Scientist: The target is a DUF3052 domain-containing protein from Leptolinea, possibly just one domain of it.

Target sequence: MGTPLSKKLQIKAGVTLHVVNVPHNLKEILIKDLEPTPVDFSGLEKPEAILIFVQNRQQVEEKIKQIMSVLKSVSLIWLAYPKGTSGVETDINRDILWKMMASYGYKPARMIAINEIWSGMRFSKI

Starting binder, a 74-residue minibinder: NNLSSEELERLKRRAIDRHYRRLFRELDRREAEIERAFGRGSERAFEEIDRLYERVFKRMDRIRERIERIFAAL

The predicted pose of the binder on its target:
């Protein structure tokens, strides 16, 4: 009934989505929801599309620093973070994530609901 | 107008950020309303929240573009 997740994430046909820091219980669900889009949980070889799961400020800092050199060459960047109403213990929210990513030179470009726990925000360079 | 390029860029960024904060607050209120009306986690709420996000980001783009045009004319 609703729009396919690959379309909401703006992934073009044939492009692999590289997923970083995925919650273990979501791997199979993402593969199913994204068919026929290929999903790669293990590497970042020449990525065209990246989805990074972050639960807190520490993960934002660690993951962005870890992959910054790769991120600079990628135009389709999504961060997934817990919704404020999710019940997940966290010290981030959409507003904090916006400000942290601004310090790395990125601005919010789009937002989607991934599921009842996770929101996704696309970032583009300023 | 005697503002330097740096001062104009700072004022432009502040104007954009103020509007983004306002739109994000509105988004929060509308999302909560959708969840109350249709049930958190329901397929209907999920679809309505996606439409809300799309509308809000289109407005953010239009406001940013307008502000950039105003500042480019100075």
């Amino acid at each position: 009934m609703g729009t396919p997740l690959s379309k909401k994430l703006q992934i073009k046909a044939g492009v692999t989505l590289h997923v970083v820091n995925v919650p273990h219980n979501l791997k199979e669900i993402l593969i199913k929801d994204l068919e026929p889009t290929p999903v790669d949980f293990s590497g970042l070889e020449k990525p065209e599309a990246i989805l990074i799961f972050v639960q807190n400020r520490q993960q934002v800092e660690e993951k962005i620093k870890q992959i910054m050199s790769v991120l600079k060459s990628v135009s389709l960047i999504w961060l997934a973070y817990p919704k404020g109403t999710s019940g997940v213990e966290t010290d981030i929210n959409r507003d904090i994530l916006w400000k942290m990513m601004a310090s790395y030179g990125y601005k919010p470009a789009r937002m989607i609901a991934i599921n009842e726990i996770w929101s996704g925000m696309r970032f583009s360079k300023i | 107008n005697n503002l330097s390029s740096e001062e104009l860029e700072r004022l432009k960024r502040r104007a954009i950020d103020r509007h983004y904060r306002r739109l994000f607050r509105e988004l929060d209120r509308r999302e909560a309303e959708i969840e109350r009306a249709f049930g958190r986690g329901s397929e209907r709420a999920f679809e309505e929240i996606d439409r809300l996000y799309e509308r809000v980001f289109k407005r953010m783009d239009r406001i940013r573009e307008r502000i950039e045009r105003i500042f480019a004319a100075l």

What does the site look like?

Colleague: The binder's two helices meet a target helix carrying R94 and W98, a strand running from K107 to A113, and neighboring loops. All structures and binding effects here are computed estimates that would need testing at the bench. We compare each mutant with the reference, the best design so far.

Scientist: How would D17A, in the binder's first helix, change engagement?

Colleague: It is predicted to weaken it. Alanine rests against target W98 just as aspartate does. Elsewhere, binder F46 loses target I114 and binder E43 gains target M1, but these shifts offer no clear explanation.

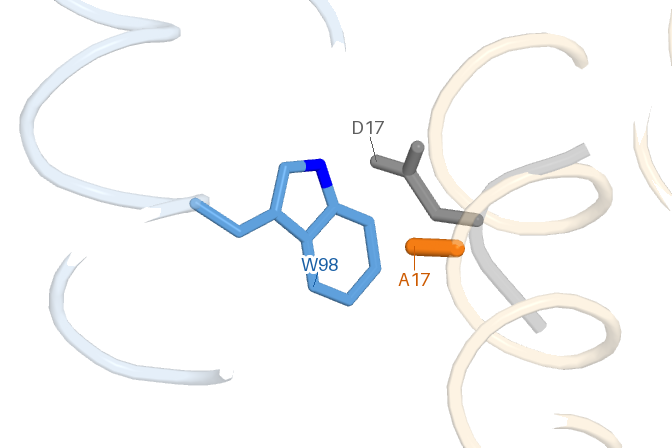
D17A beside target W98, with the old side chain gray, the new one orange and target residues blue. Only one of the repeated predictions is pictured each time, with dashes for its possible hydrogen bonds; the discussion ignores those that don't recur across predictions.

Scientist: Is it true that E47H, in the second helix, binds more poorly?

Colleague: Yes, by prediction. The glutamate hydrogen-bonds to the backbone of target G2, while histidine has no reliable placement. Losing that bond may contribute.

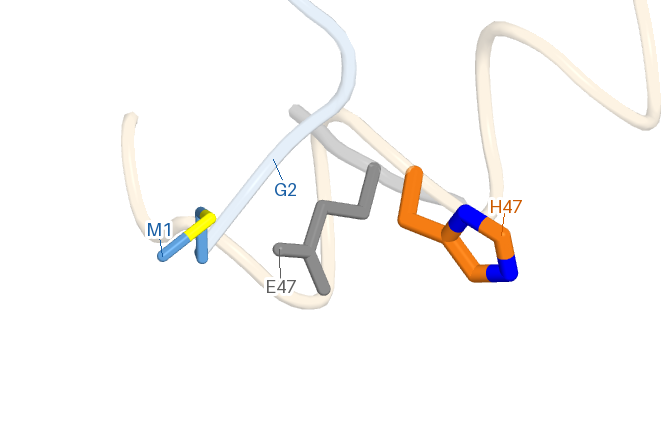
E47H near target M1 and G2.

Scientist: Would you expect E47W to help?

Colleague: No, it should hinder engagement. The bulky tryptophan also has an uncertain position, with no dependable replacement for the bond to G2.

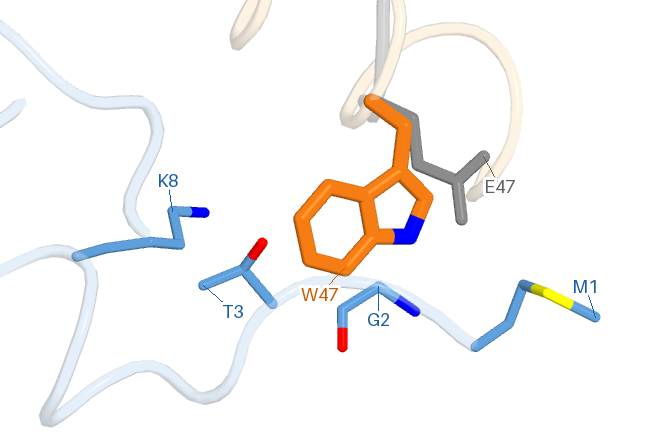
E47W laid onto the reference pose, near target M1, G2, T3 and K8.

Scientist: What does D28I do in the first helix?

Colleague: It greatly weakens predicted binding. The aspartate forms a salt bridge with target R94. Isoleucine cannot pair with that charge and has no trustworthy pose, suggesting the bridge is an anchor.

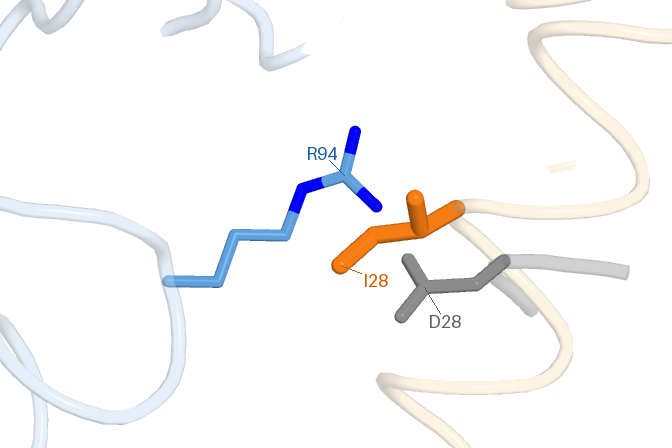
D28I beside target R94.

Scientist: Does Y53I, in the second helix, bind less well?

Colleague: Yes, far less well in the prediction. Tyrosine lies across target M111, I112 and A113, whereas isoleucine cannot be placed with confidence. A short, branched side chain probably cannot cover the strand as the ring does.

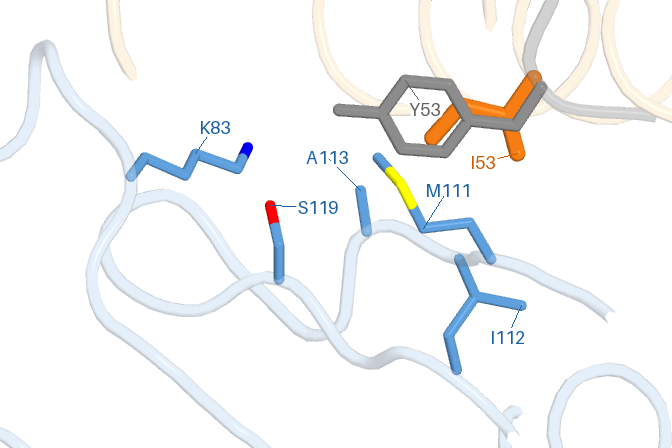
Y53I among target K83, M111, I112, A113 and S119.

Scientist: Should F57M, one turn along, help?

Colleague: Yes, it is expected to help, and it becomes the reference. Phenylalanine covers target P108 through M111, and methionine keeps all but P108. Meanwhile, binder F24 and L27 reach M111, and L27 also meets target R94. The flexible chain may let its neighbors settle closer.

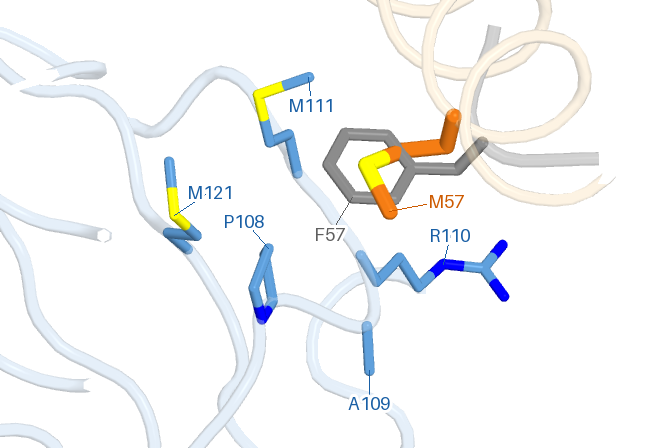
F57M with target P108, A109, R110, M111 and M121.

Scientist: How does F46L, earlier in that helix, affect engagement?

Colleague: It strengthens modelled engagement, so we carry it forward. Phenylalanine touches target I114, N115 and E116, and leucine only N115. However, binder E43, I49 and M57 gain target M1, A113 and P108, respectively. Less bulk here may seat the whole helix better.

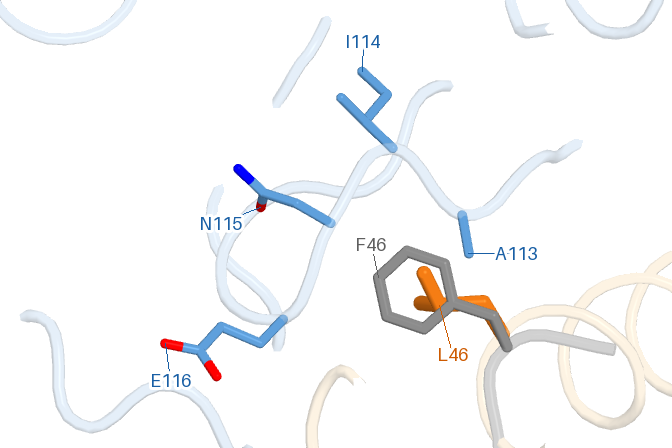
F46L beside target A113, I114, N115 and E116.

Scientist: Is R21D, in the first helix, a poorer binder?

Colleague: Yes, it is predicted to be. Arginine packs against target D95 and pairs with its charge, though it sits near positive K99. Aspartate reverses this, pairing with K99 but facing negative D95. Binder D17 also loses its bridge to K99, so the exchange may cost more than it returns.

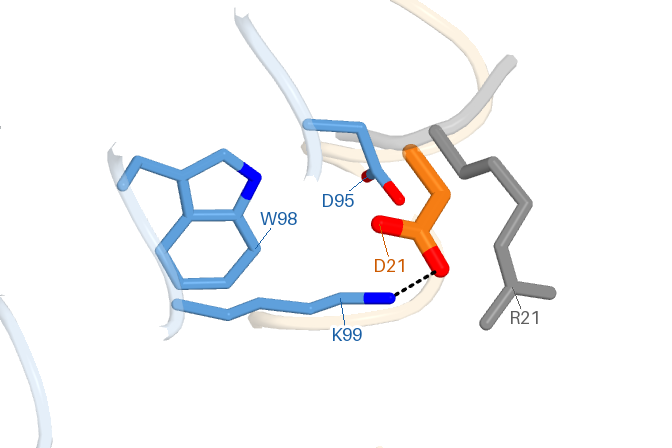
R21D near target D95, W98 and K99.

Scientist: Would E35D, late in that helix, help?

Colleague: No, predicted engagement seems unaffected. The shorter acid keeps the salt bridge to target K83 and the hydrogen bond to target T85. It gives up packing on T85, which binder R40 picks up, and binder E31 loses its bridge to K83. We keep glutamate.

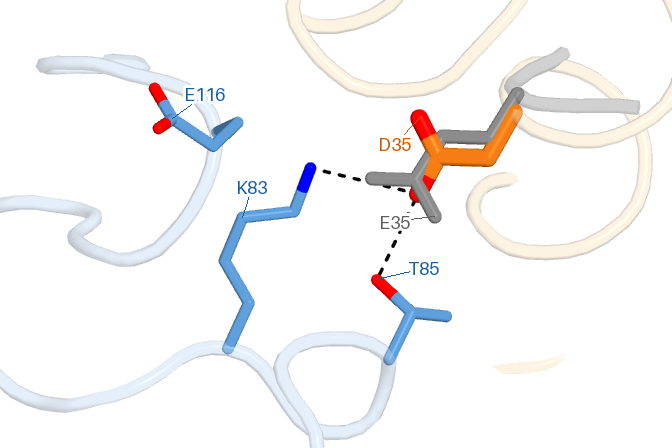
E35D with target K83, T85 and E116.

Scientist: What happens with L27D, in the middle of the first helix?

Colleague: Computed binding falls sharply. Leucine nestles against target R94 and M111, while aspartate finds no dependable pose. Even with an arginine nearby, putting a charge into this greasy contact is probably costly.

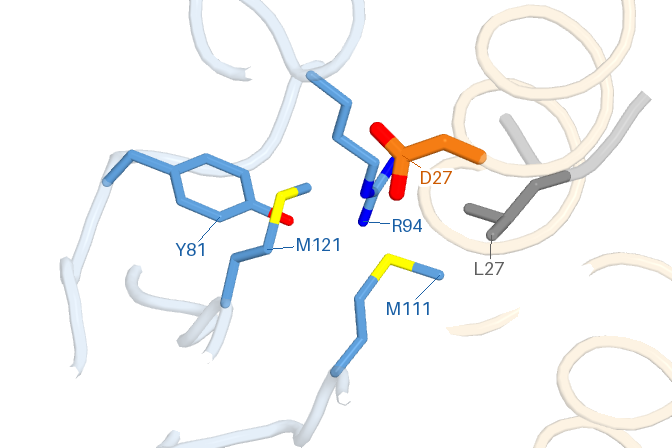
L27D laid onto the reference pose, among target Y81, R94, M111 and M121.

Scientist: Does E35K bind more weakly than the reference?

Colleague: Yes, much more weakly by prediction. Lysine retains the T85 contacts and hydrogen-bonds to the backbone of target E116, but the bridge to target K83 becomes a meeting of positive charges. That repulsion is the likely cause.

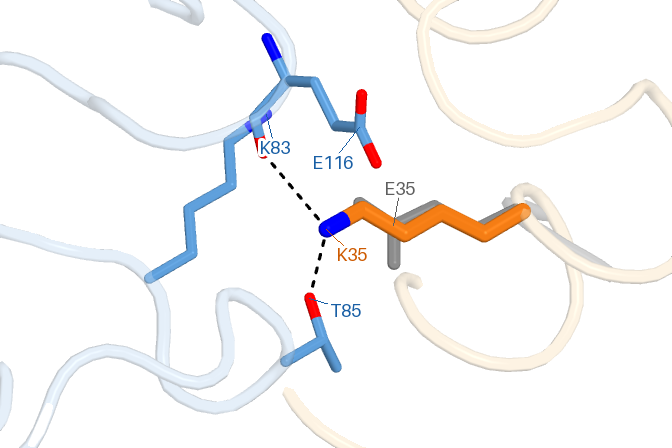
E35K with target K83, T85 and E116.

Scientist: Would you expect D17A together with R64Y, late in the second helix, to help?

Colleague: Yes, the pair should help, and this mutant becomes the reference. Alanine keeps target W98, shedding both a bridge to K99 and a like-charge encounter with D95. Tyrosine packs against target K107, where arginine brings another positive charge. Neither mutation earns the credit separately, and D17A alone fares worse in the starting design.

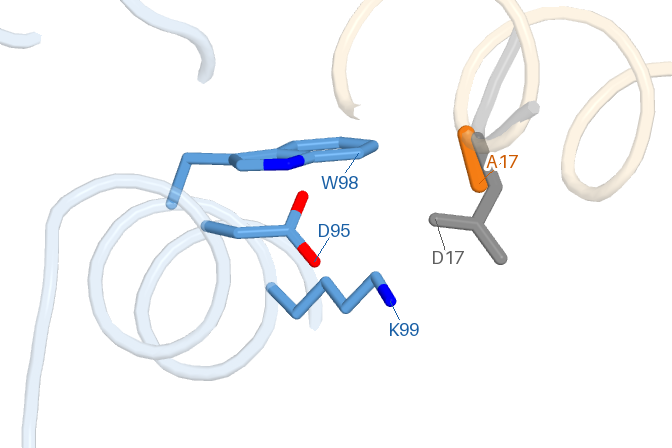
D17A near target D95, W98 and K99.

Scientist: How would reverting with M57F change things?

Colleague: It weakens predicted engagement. The ring touches the same target stretch as methionine, but binder F24 and V56 lose M111, and binder M60 loses P108. This supports the idea that phenylalanine crowds its neighbors.

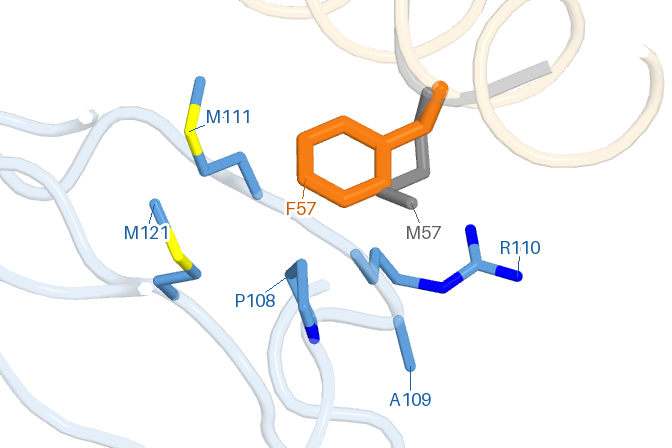
M57F with target P108, A109, R110, M111 and M121.

Scientist: Is E43K, early in the second helix, worse?

Colleague: No, computed binding is comparable. Lysine still touches target M1 but lacks glutamate's hydrogen bond to the G2 backbone, which therefore looks dispensable. The reference stands.

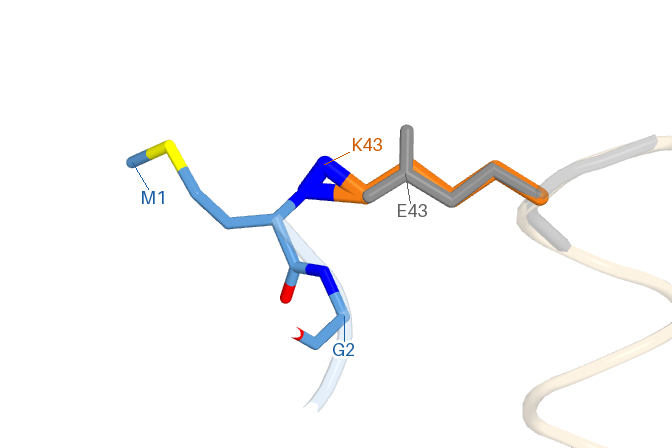
E43K near target M1 and G2.

Scientist: Might L27Y help?

Colleague: No, it should hinder engagement severely. Tyrosine makes no lasting target contact in place of leucine's with R94 and M111, and binder F24 loses target M111 and M121. The spot seems to suit a compact hydrophobic side chain, since both a charge and a large ring fare badly.

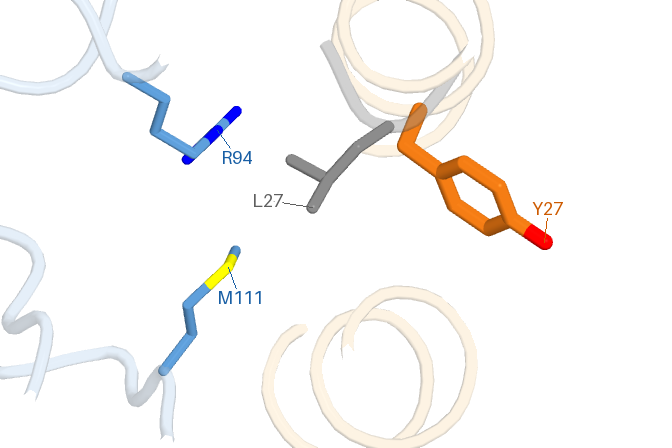
L27Y beside target R94 and M111.

Scientist: What is the effect of E35S?

Colleague: It leaves predicted engagement about the same, and we keep the reference. Serine only grazes target T85 and has no bridge to K83. So that bridge appears optional, and the trouble with lysine is more plausibly its positive charge.

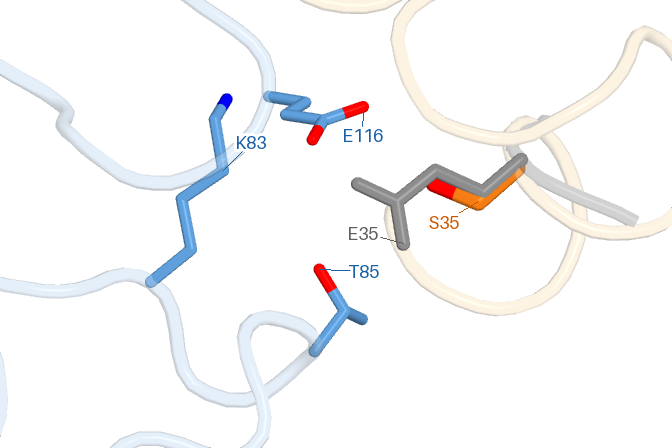
E35S with target K83, T85 and E116.

Scientist: Does E47Y bind more poorly?

Colleague: No, modelled binding is similar, so glutamate stays. In this reference it merely rests against target G2, and tyrosine makes no persistent contact. The contacts don't settle why histidine and tryptophan fare worse, though those mutants have a different background.

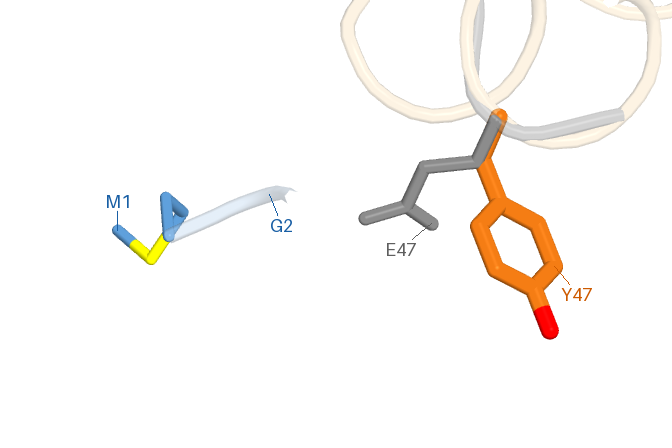
E47Y near target M1 and G2.

Scientist: Would R14E, in the first helix, help when combined with Y64R?

Colleague: No, predicted engagement seems unaffected, and neither is kept. Position 14 has no stable target contact either way. Arginine at 64 packs against target K107 as tyrosine does, despite their like charges. Tyrosine may be unnecessary, though the paired mutations could mask each other.

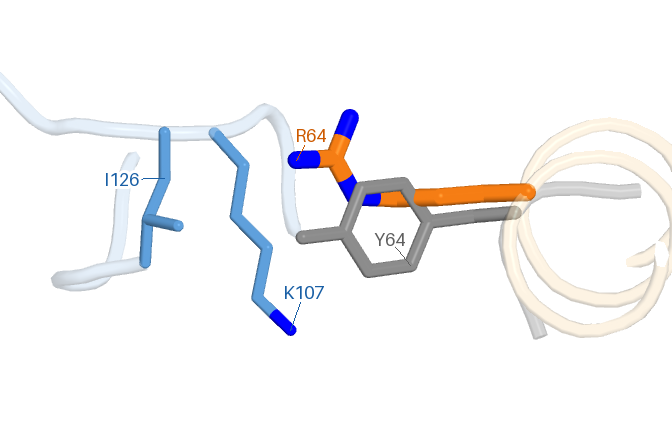
Y64R near target K107 and I126.

Scientist: How would F24W, in the first helix, change engagement?

Colleague: It leaves it essentially unchanged in the prediction. Both rings contact target R94, D95, W98, M111 and M121. Binder I49 gains target A113 while binder V56 and M60 lose their contacts, so the larger ring seems tolerated without benefit.

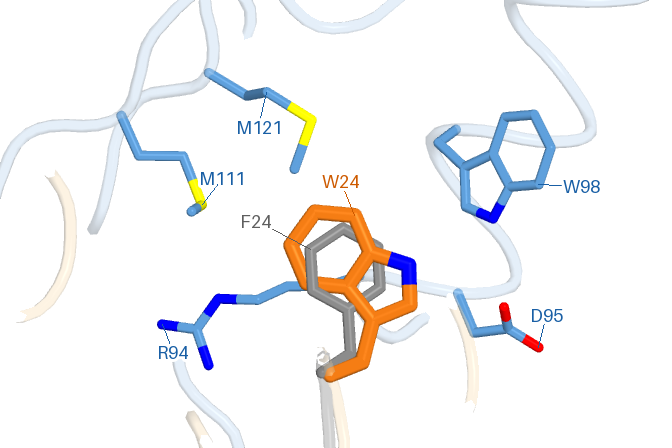
F24W among target R94, D95, W98, M111 and M121.

Scientist: Which design is best overall?

Colleague: The one carrying D17A, F46L, F57M and R64Y. It is predicted to bind far better than the start, with a confidently modelled interface.

Final sequence: NNLSSEELERLKRRAIARHYRRLFRELDRREAEIERAFGRGSERALEEIDRLYERVMKRMDRIYERIERIFAAL

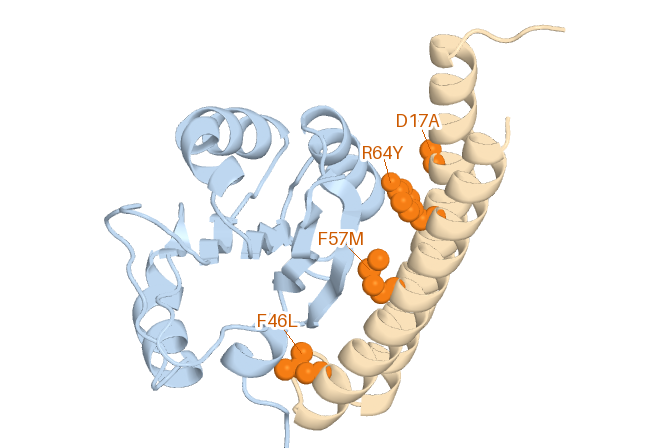
The final complex, with the target pale blue, the binder pale orange and side chains that differ from the start as orange spheres.

Scientist: So what does this target want from a binder?

Colleague: The predictions favor a hydrophobic center around target M111 and W98, with an aromatic ring at binder position 24, leucine at 27, tyrosine at 53 and flexible methionine at 57. In the final model, Y53 also hydrogen-bonds to target R94 and S119. Leucine suits position 46 better than phenylalanine.

Around that center, they favor aspartate at 28 for target R94 and arginine over aspartate at 21. Binder D50 pairs with target K8, though no mutant tests it. Alanine at 17 and tyrosine at 64 are supported only as a pair, while positions 35, 43 and 47 tolerate some variation.

They disfavor an acid or a large ring at 27, isoleucine at 28 or 53, phenylalanine at 57, a positive charge at 35 beside target K83 and, at least in the starting design, histidine or tryptophan at 47.